User: A phenylalanine sits on a helix of Coenzyme PQQ synthesis D from Rhodospirillales, close to two aspartates. What makes a nanobody suit this site?

Target sequence: MTTPEPLTPGSLVGWHPEQVTAAVDGEVIVMGLIRGQYVGLDDIGSVLWTLLEQPRTVRQLCDDLGRRYQGDPATMSADVVAFLEDLRALDLIEVLDAAPLSDP

Starting nanobody: QVQLQESGGGLVQAGDSLRLSCAASGRTDSISAMGWFRQAPGKEREFVAGIRFDDGSTHYADFVKGRFTISRDNVKNTVYLQMNSLKPEDTAVYYCAADLKYDMEGGKLSIVYWGQGTQVTVSS

Computed backbone of the complex, before any changes:
Amino acid sequence: MTTPEPLTPGSLVGWHPEQVTAAVDGEVIVMGLIRGQYVGLDDIGSVLWTLLEQPRTVRQLCDDLGRRYQGDPATMSADVVAFLEDLRALDLIEVLDAAPLSDP
Amino acid sequence: QVQLQESGGGLVQAGDSLRLSCAASGRTDSISAMGWFRQAPGKEREFVAGIRFDDGSTHYADFVKGRFTISRDNVKNTVYLQMNSLKPEDTAVYYCAADLKYDMEGGKLSIVYWGQGTQVTVSS
Repeated sequence: MTTPEPLTPGSLVGWHPEQVTAAVDGEVIVMGLIRGQYVGLDDIGSVLWTLLEQPRTVRQLCDDLGRRYQGDPATMSADVVAFLEDLRALDLIEVLDAAPLSDP
Repeated sequence: QVQLQESGGGLVQAGDSLRLSCAASGRTDSISAMGWFRQAPGKEREFVAGIRFDDGSTHYADFVKGRFTISRDNVKNTVYLQMNSLKPEDTAVYYCAADLKYDMEGGKLSIVYWGQGTQVTVSS
């Protein structure tokens, strides 16, 4: 498989259509239908997953977390990107096209 | 991401022993803990044993009653479940799990990776 372009603050991400989500005792369990791999998400991971039900840019996710949690913004951004890259590698999220530029 | 490779399951008789292995590969430097869960037919998945990577502490479900021991290979991200004095009630699919924590908020952002499971069948 080709290596996708790294996520940037402007990358628009959302749930991959080929996944199944369940909530068990306040924890989110997600299974990707392409790879058959599943993961559990806890605390902040569950919040991020819920936000991604609607497409969000990486910047929007980081801004939302900054309003909810205290922490160093640079550390938060790096961890959010790493987390999203892990989910993308599992085919649990996908990068969506940004709005087209007015002059392509 | 993390990949988990389980091995060691099989069919044994009551009183026998088995040793399960789970090797983690990929982004393993952020693994904070690994452990074992099991699921018998018609039951919910339940915790069996876990080991924390920061201090080596181990934790066991009450039903283990000293029969199972979790251990870790210090050189590799591989954990073992030594299962002694097996009972028919131990029949289940055993799943390896790895908790991968990020630095944010002291590890409050995490992913739990699950293995595909290995069948353990204990006949009476």

Advisor: All structures and binding effects here are computed predictions, not laboratory measurements. Numbering is sequential along each chain, not by an antibody scheme.

That phenylalanine is the target's Phe83, flanked by Asp79 and Asp86. The nanobody's CDR3 loop covers it and reaches the target's Ile44, while the end of the loop and the adjoining framework pair with the strand from Tyr38 to Gly40.

User: In CDR3, Tyr102 rests on the target's Asp79, Ala82 and Phe83 and hydrogen-bonds to Asp86, while Tyr113 lies against its Val39 and Leu90. Does p.Tyr102Ile with p.Tyr113Gln disrupt association?

Advisor: Yes, predicted association is severely disrupted, and no reliable pose emerges. Losing both rings probably uncovers nonpolar target surface.

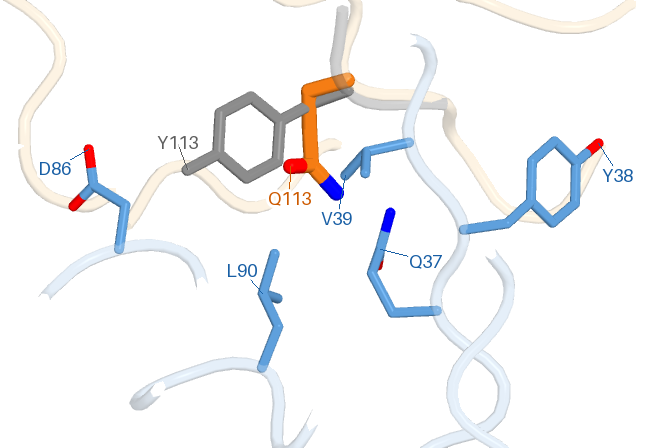
Binder p.Tyr113Gln overlaid on the earlier pose near Val39 and Leu90, with the old side chain gray, the new one orange and target residues blue. In every panel, a dashed line is a polar contact in that particular model; the text follows the consensus of the predictions, so the two can differ.

User: Arg27 in CDR1 forms a salt bridge with the target's Asp86, and Asp103 in CDR3 grazes its Asp79. Is p.Arg27Asn with p.Asp103Tyr an upgrade or a downgrade?

Advisor: A large predicted downgrade, with no dependable placement. Neutral asparagine cannot keep the salt bridge, though the tyrosine may also contribute.

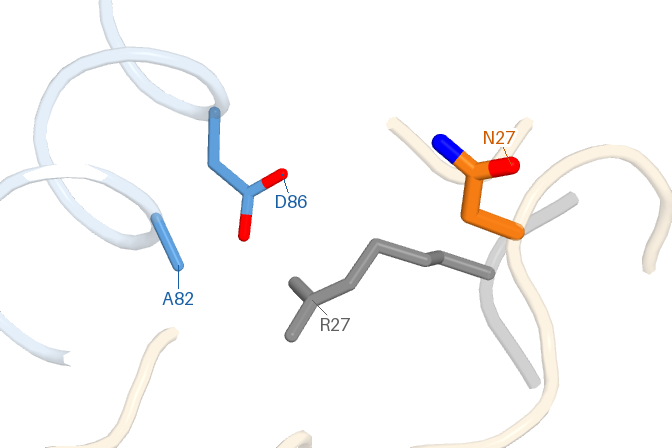
Binder p.Arg27Asn near the target's Ala82 and Asp86.

User: The binder's Ser110 brushes target residues Gly40 to Asp42 and Phe83, and Ile111 sits against Val39 and Phe83. Does p.Ser110Val with p.Ile111Asn make a stronger binder?

Advisor: No, it is predicted to be much weaker, and its position is uncertain. Asparagine would put a polar amide into a hydrophobic patch, a likely cost.

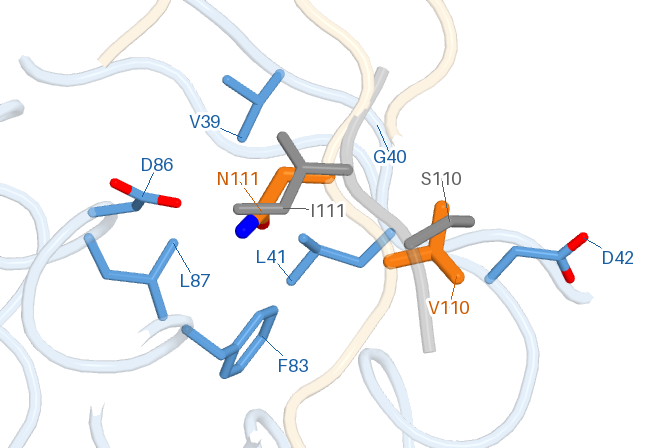
Binder p.Ser110Val and p.Ile111Asn overlaid near the target's Val39, Gly40 and Phe83.

User: The binder's Lys108 leans on the target's Ile44, with a hydrogen bond between their backbones. Does p.Lys108Arg leave binding unchanged when p.Tyr113Lys replaces the ring beside Val39 and Leu90?

Advisor: No, computed binding drops sharply, without a trustworthy pose. Arginine keeps lysine's charge, so suspicion falls more on the new charge at 113, in nonpolar surroundings.

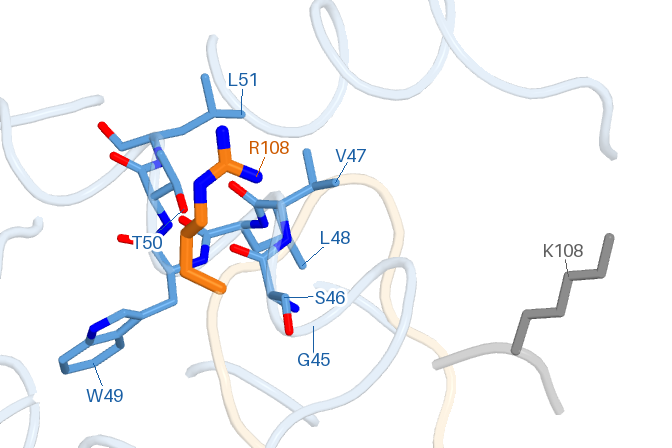
Binder p.Lys108Arg overlaid near the target's Gly45, Ser46 and Leu48.

User: Does p.Tyr102Phe, at the binder's hydrogen bond to Asp86, disrupt association together with p.Tyr113Arg, facing the target's Val39 and Leu90?

Advisor: Yes, severely in the prediction, which finds no settled pose. Phenylalanine lacks the bonding hydroxyl, and 113 again trades its ring for a polar group. Either could matter.

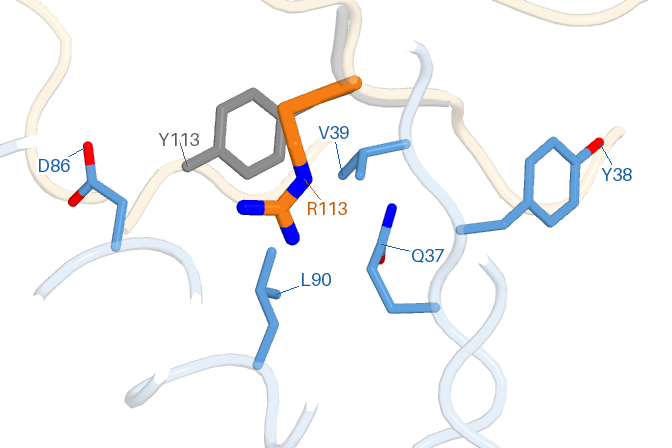
Binder p.Tyr113Arg overlaid near the target's Val39 and Leu90.

User: In CDR3, Leu100 just reaches the target's Asp86, and Glu105 lies on its Ile44 and Tyr69. Is p.Leu100Asp with p.Glu105Phe an upgrade or a downgrade?

Advisor: A predicted downgrade, with the pose in doubt. The new aspartate may repel Asp86, and phenylalanine may fit poorly.

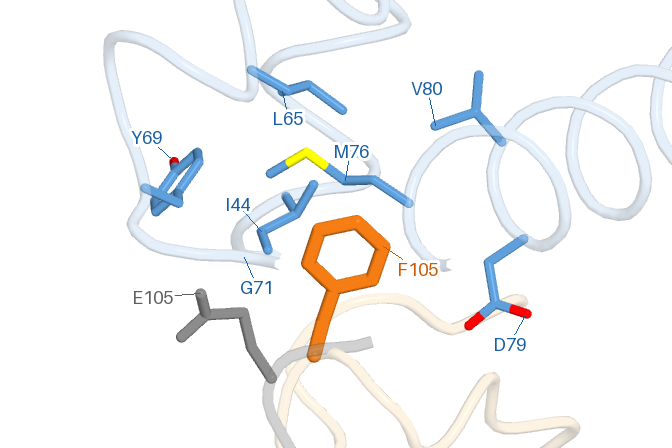
Binder p.Glu105Phe near the target's Ile44, Tyr69 and Met76.

User: The binder's Tyr102 and Ile111 both touch the target's Phe83. Does p.Tyr102Arg with p.Ile111Pro bind more strongly?

Advisor: No, it is expected to bind far more weakly, and no clear pose forms. Arginine might suit the nearby aspartates, but both contacts with Phe83 change, and proline may distort the backbone beside the strand pairing.

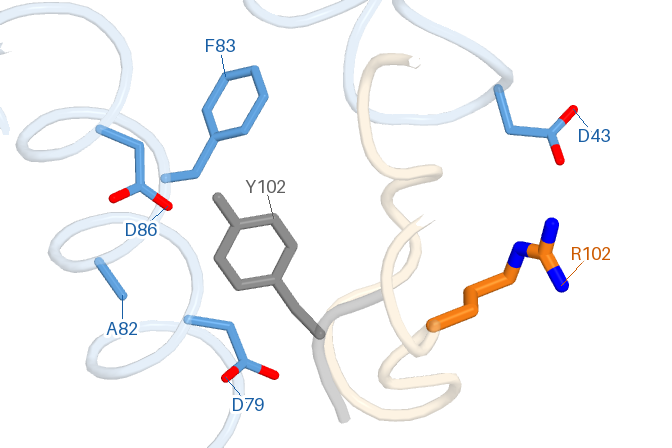
Binder p.Tyr102Arg overlaid near the target's Asp79, Phe83 and Asp86.

User: Does binding stay unchanged with p.Glu105Leu, by the target's Ile44 and Tyr69, plus p.Ile111Tyr, by its Val39 and Phe83?

Advisor: No, modelled binding falls steeply, with no credible placement. Tyrosine may be too bulky for isoleucine's space, although the leucine's effect cannot be separated.

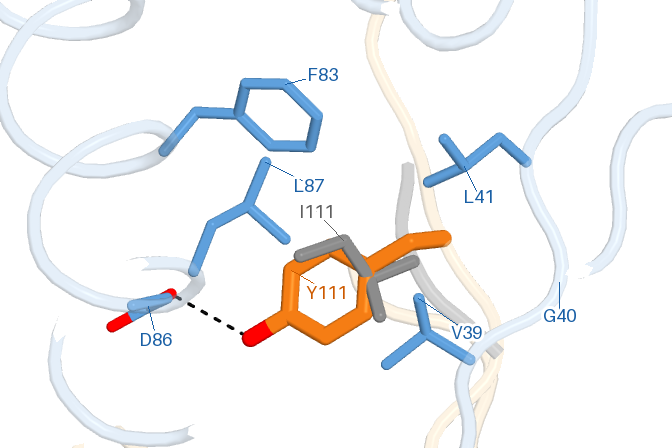
Binder p.Ile111Tyr near the target's Val39, Leu41 and Phe83.

User: Does association suffer from p.Tyr102Asn, at the ring against the target's Phe83, plus p.Asp103Gly, at the light contact with its Asp79?

Advisor: Yes, heavily by prediction, and the pose is unresolved. Asparagine covers less of the helix, and glycine may loosen the loop.

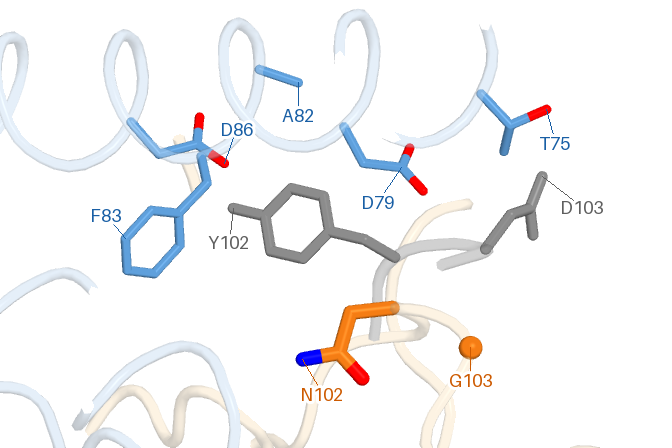
Binder p.Tyr102Asn and p.Asp103Gly overlaid near the target's Asp79, Phe83 and Asp86.

User: Is pairing p.Tyr102Phe, by the target's Asp86, with p.Glu105Phe, by its Ile44 and Tyr69, an upgrade or a downgrade?

Advisor: A computed downgrade, again without a firm pose. The loss is smaller than with p.Tyr102Phe and p.Tyr113Arg, hinting that 113 is more sensitive than 105.

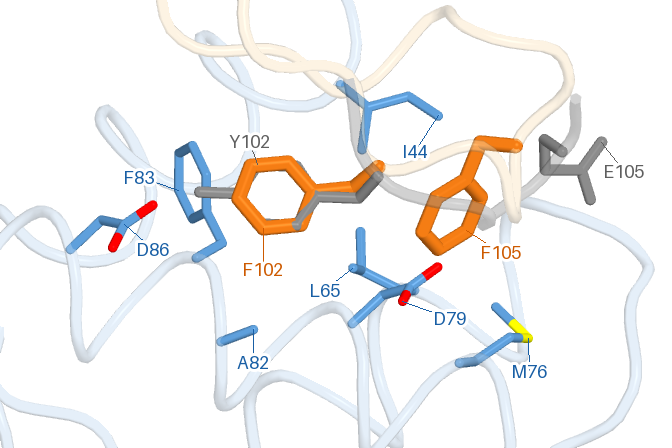
Binder p.Tyr102Phe and p.Glu105Phe near the target's Ile44, Phe83 and Asp86.

User: The binder's Val112 rests on the target's Gly40 and bonds to it backbone to backbone, as Lys108 does with Ile44. Is p.Lys108Leu with p.Val112Ser a stronger binder?

Advisor: No, it is predicted to be weaker, with an unsure placement. Leucine removes a positive charge near an acidic loop, and serine favors strand structure less than valine. Both are plausible costs.

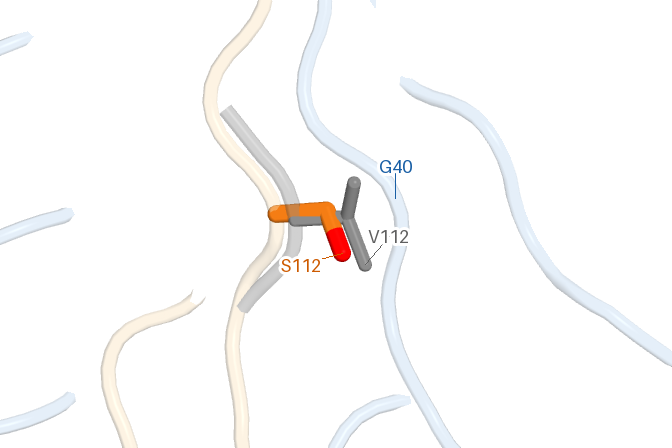
Binder p.Val112Ser near the target's Gly40.

User: In CDR3, Lys101 has no lasting target contact, while Met104 touches the target's Ile44, Met76 and Asp79, bonding to the last through its backbone. Does p.Lys101Pro with p.Met104Glu leave binding unchanged?

Advisor: No, predicted binding plunges, and no convincing pose remains. Glutamate would bring negative charge beside Asp79 and into a partly nonpolar spot.

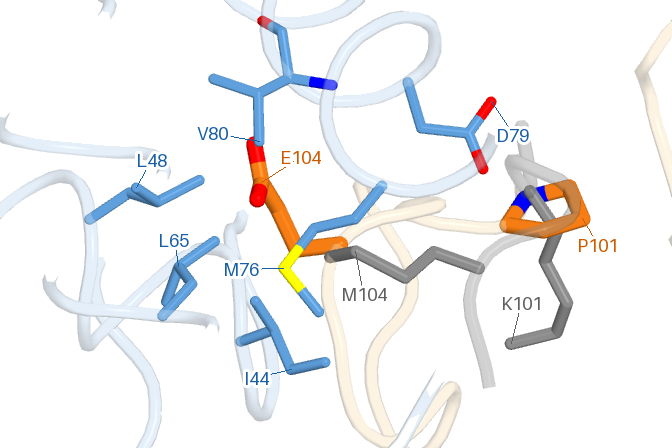
Binder p.Lys101Pro and p.Met104Glu overlaid near the target's Ile44, Met76 and Asp79.

User: Does p.Lys101Pro, at that noncontacting position, disrupt association when joined by p.Val112Arg, at the pairing with the target's Gly40?

Advisor: No, predicted association is greatly promoted. This becomes the best design so far, and both substitutions carry forward.

Pro101 makes no lasting contact, and Arg112 keeps valine's contacts. The binder's Gln1 gains a hydrogen bond to the target's Ala89 backbone, but Met104 loses its bond to Asp79, and framework Glu44 nears the like-charged target Asp25. These contacts do not explain the gain. Proline may stiffen the loop, and arginine may suit the acidic target.

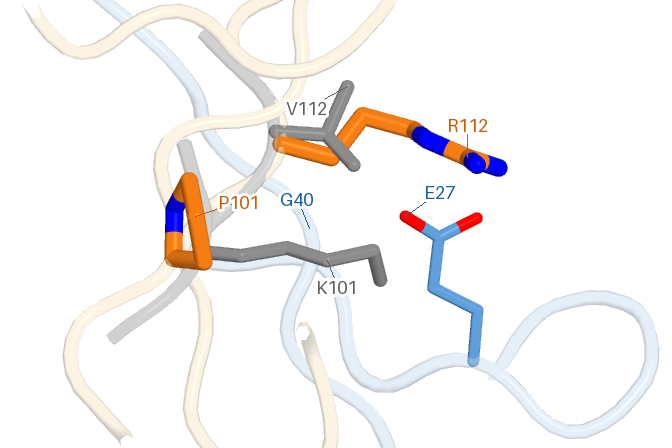
Binder p.Lys101Pro and p.Val112Arg, with the target's Glu27 and Gly40.

User: From that design, is p.Asp103Ser, at the slight contact with the target's Asp79, plus p.Arg112Val, against its Gly40, an upgrade or a downgrade?

Advisor: A large predicted downgrade. Ser103 skims the target's Thr75 and Asp79, and Val112 keeps the Gly40 pairing, so the contacts reveal little. Since Pro101 remains, the result suggests that Arg112 matters, though the serine could share the blame.

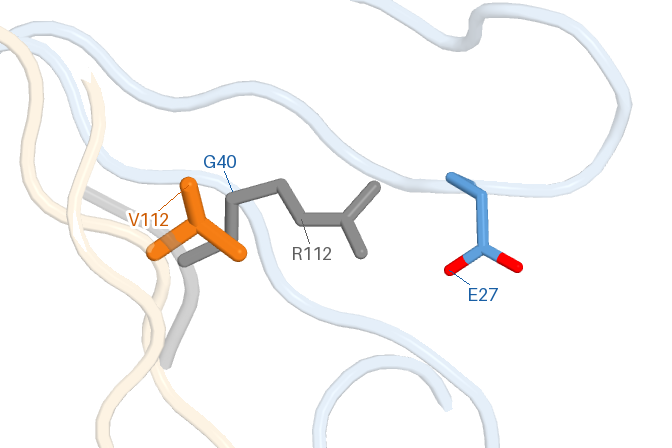
Binder p.Arg112Val near the target's Glu27 and Gly40.

User: The binder's Leu109 nestles among the target's Ile44, Asp79, Val80 and Phe83. Does p.Leu109Thr, with p.Arg112Gly opposite Gly40, make a stronger binder?

Advisor: No, a far weaker one in the prediction, lacking a reliable pose. Threonine probably underfills the hydrophobic space, while glycine removes the charge and may slacken the strand.

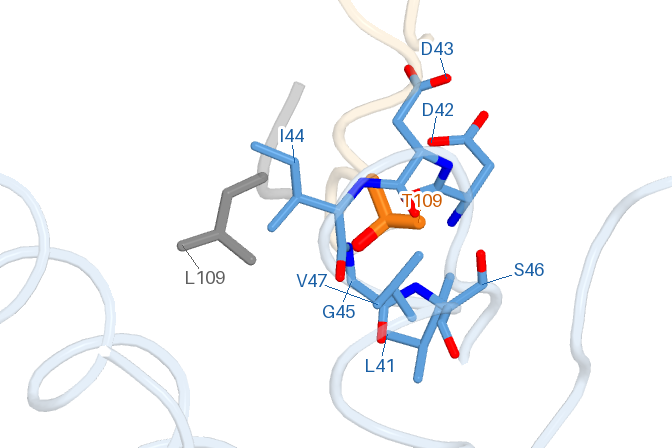
Binder p.Leu109Thr overlaid near the target's Leu41, Asp43 and Ile44.

User: In the best design so far, Leu100 grazes the target's Asp86, and Lys108 touches its Asp43 and Ile44. Does p.Leu100Val with p.Lys108Arg leave binding unchanged?

Advisor: No, predicted binding goes up, and both substitutions are kept. Val100 has no steady contact. Arg108 retains the backbone bond to Ile44, reaches the target's Tyr69 and forms a salt bridge with Asp43. Its longer, broader side chain probably helps, though valine may contribute. This also points to p.Tyr113Lys as the problem in the earlier p.Lys108Arg design.

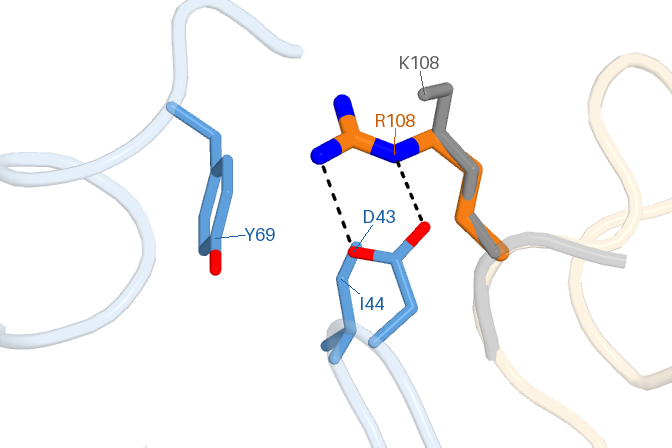
Binder p.Lys108Arg near the target's Asp43, Ile44 and Tyr69.

User: Does p.Arg108Gly, at that salt bridge, disrupt association together with p.Arg112Gln, against the target's Gly40?

Advisor: Yes, predicted association is disrupted. Gly108 keeps only the backbone bond to Ile44, while Gln112 preserves the Gly40 contacts. The binder's Leu109 and Ser110 gain hydrogen bonds to the target's Asp42, but Ile111 loses touch with Leu41. The new bonds apparently cannot make up for the lost packing and positive charges.

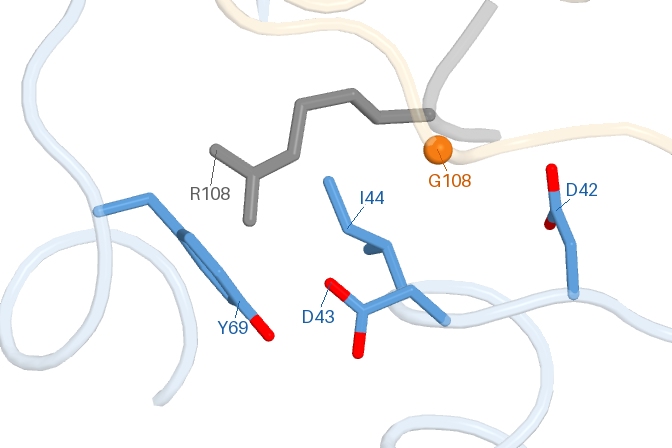
Binder p.Arg108Gly near the target's Asp42, Asp43, Ile44 and Tyr69.

User: Which design is best overall?

Advisor: The one carrying p.Leu100Val, p.Lys101Pro, p.Lys108Arg and p.Val112Arg. It is predicted to bind far better than the start, with moderate confidence in the interface.

Final nanobody: QVQLQESGGGLVQAGDSLRLSCAASGRTDSISAMGWFRQAPGKEREFVAGIRFDDGSTHYADFVKGRFTISRDNVKNTVYLQMNSLKPEDTAVYYCAADVPYDMEGGRLSIRYWGQGTQVTVSS

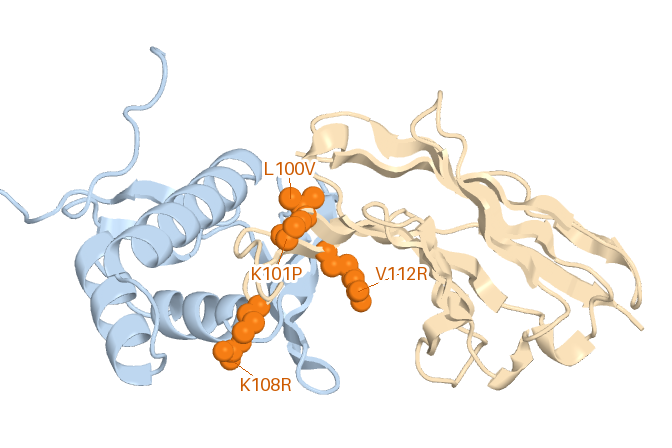
The final complex, with the target pale blue, the binder pale orange and the changed side chains as orange spheres.

User: What does this target want from a binder?

Advisor: The predictions favor hydrophobic cover for the target's Phe83, Ile44 and Val39, supplied by binder Leu109 and Ile111. They favor tyrosine at 102, which packs on Phe83 and bonds to Asp86, and at 113, against Val39 and Leu90. Backbone bonds from binder positions 108, 112 and 114 hold the target's Ile44, Gly40 and Tyr38.

Around that core they favor arginine: at 27 for Asp86, at 108 for Asp43, and at 112, where no salt bridge explains the preference. Proline at 101 and valine at 100 accompany gains without steady target contact.

They disfavor polar replacements at 109, 111 and 113, proline or a bulky ring at 111, losing Tyr102, and new acidic side chains near Asp79 or Asp86. Because every substitution comes paired with another, each single-position preference remains an inference.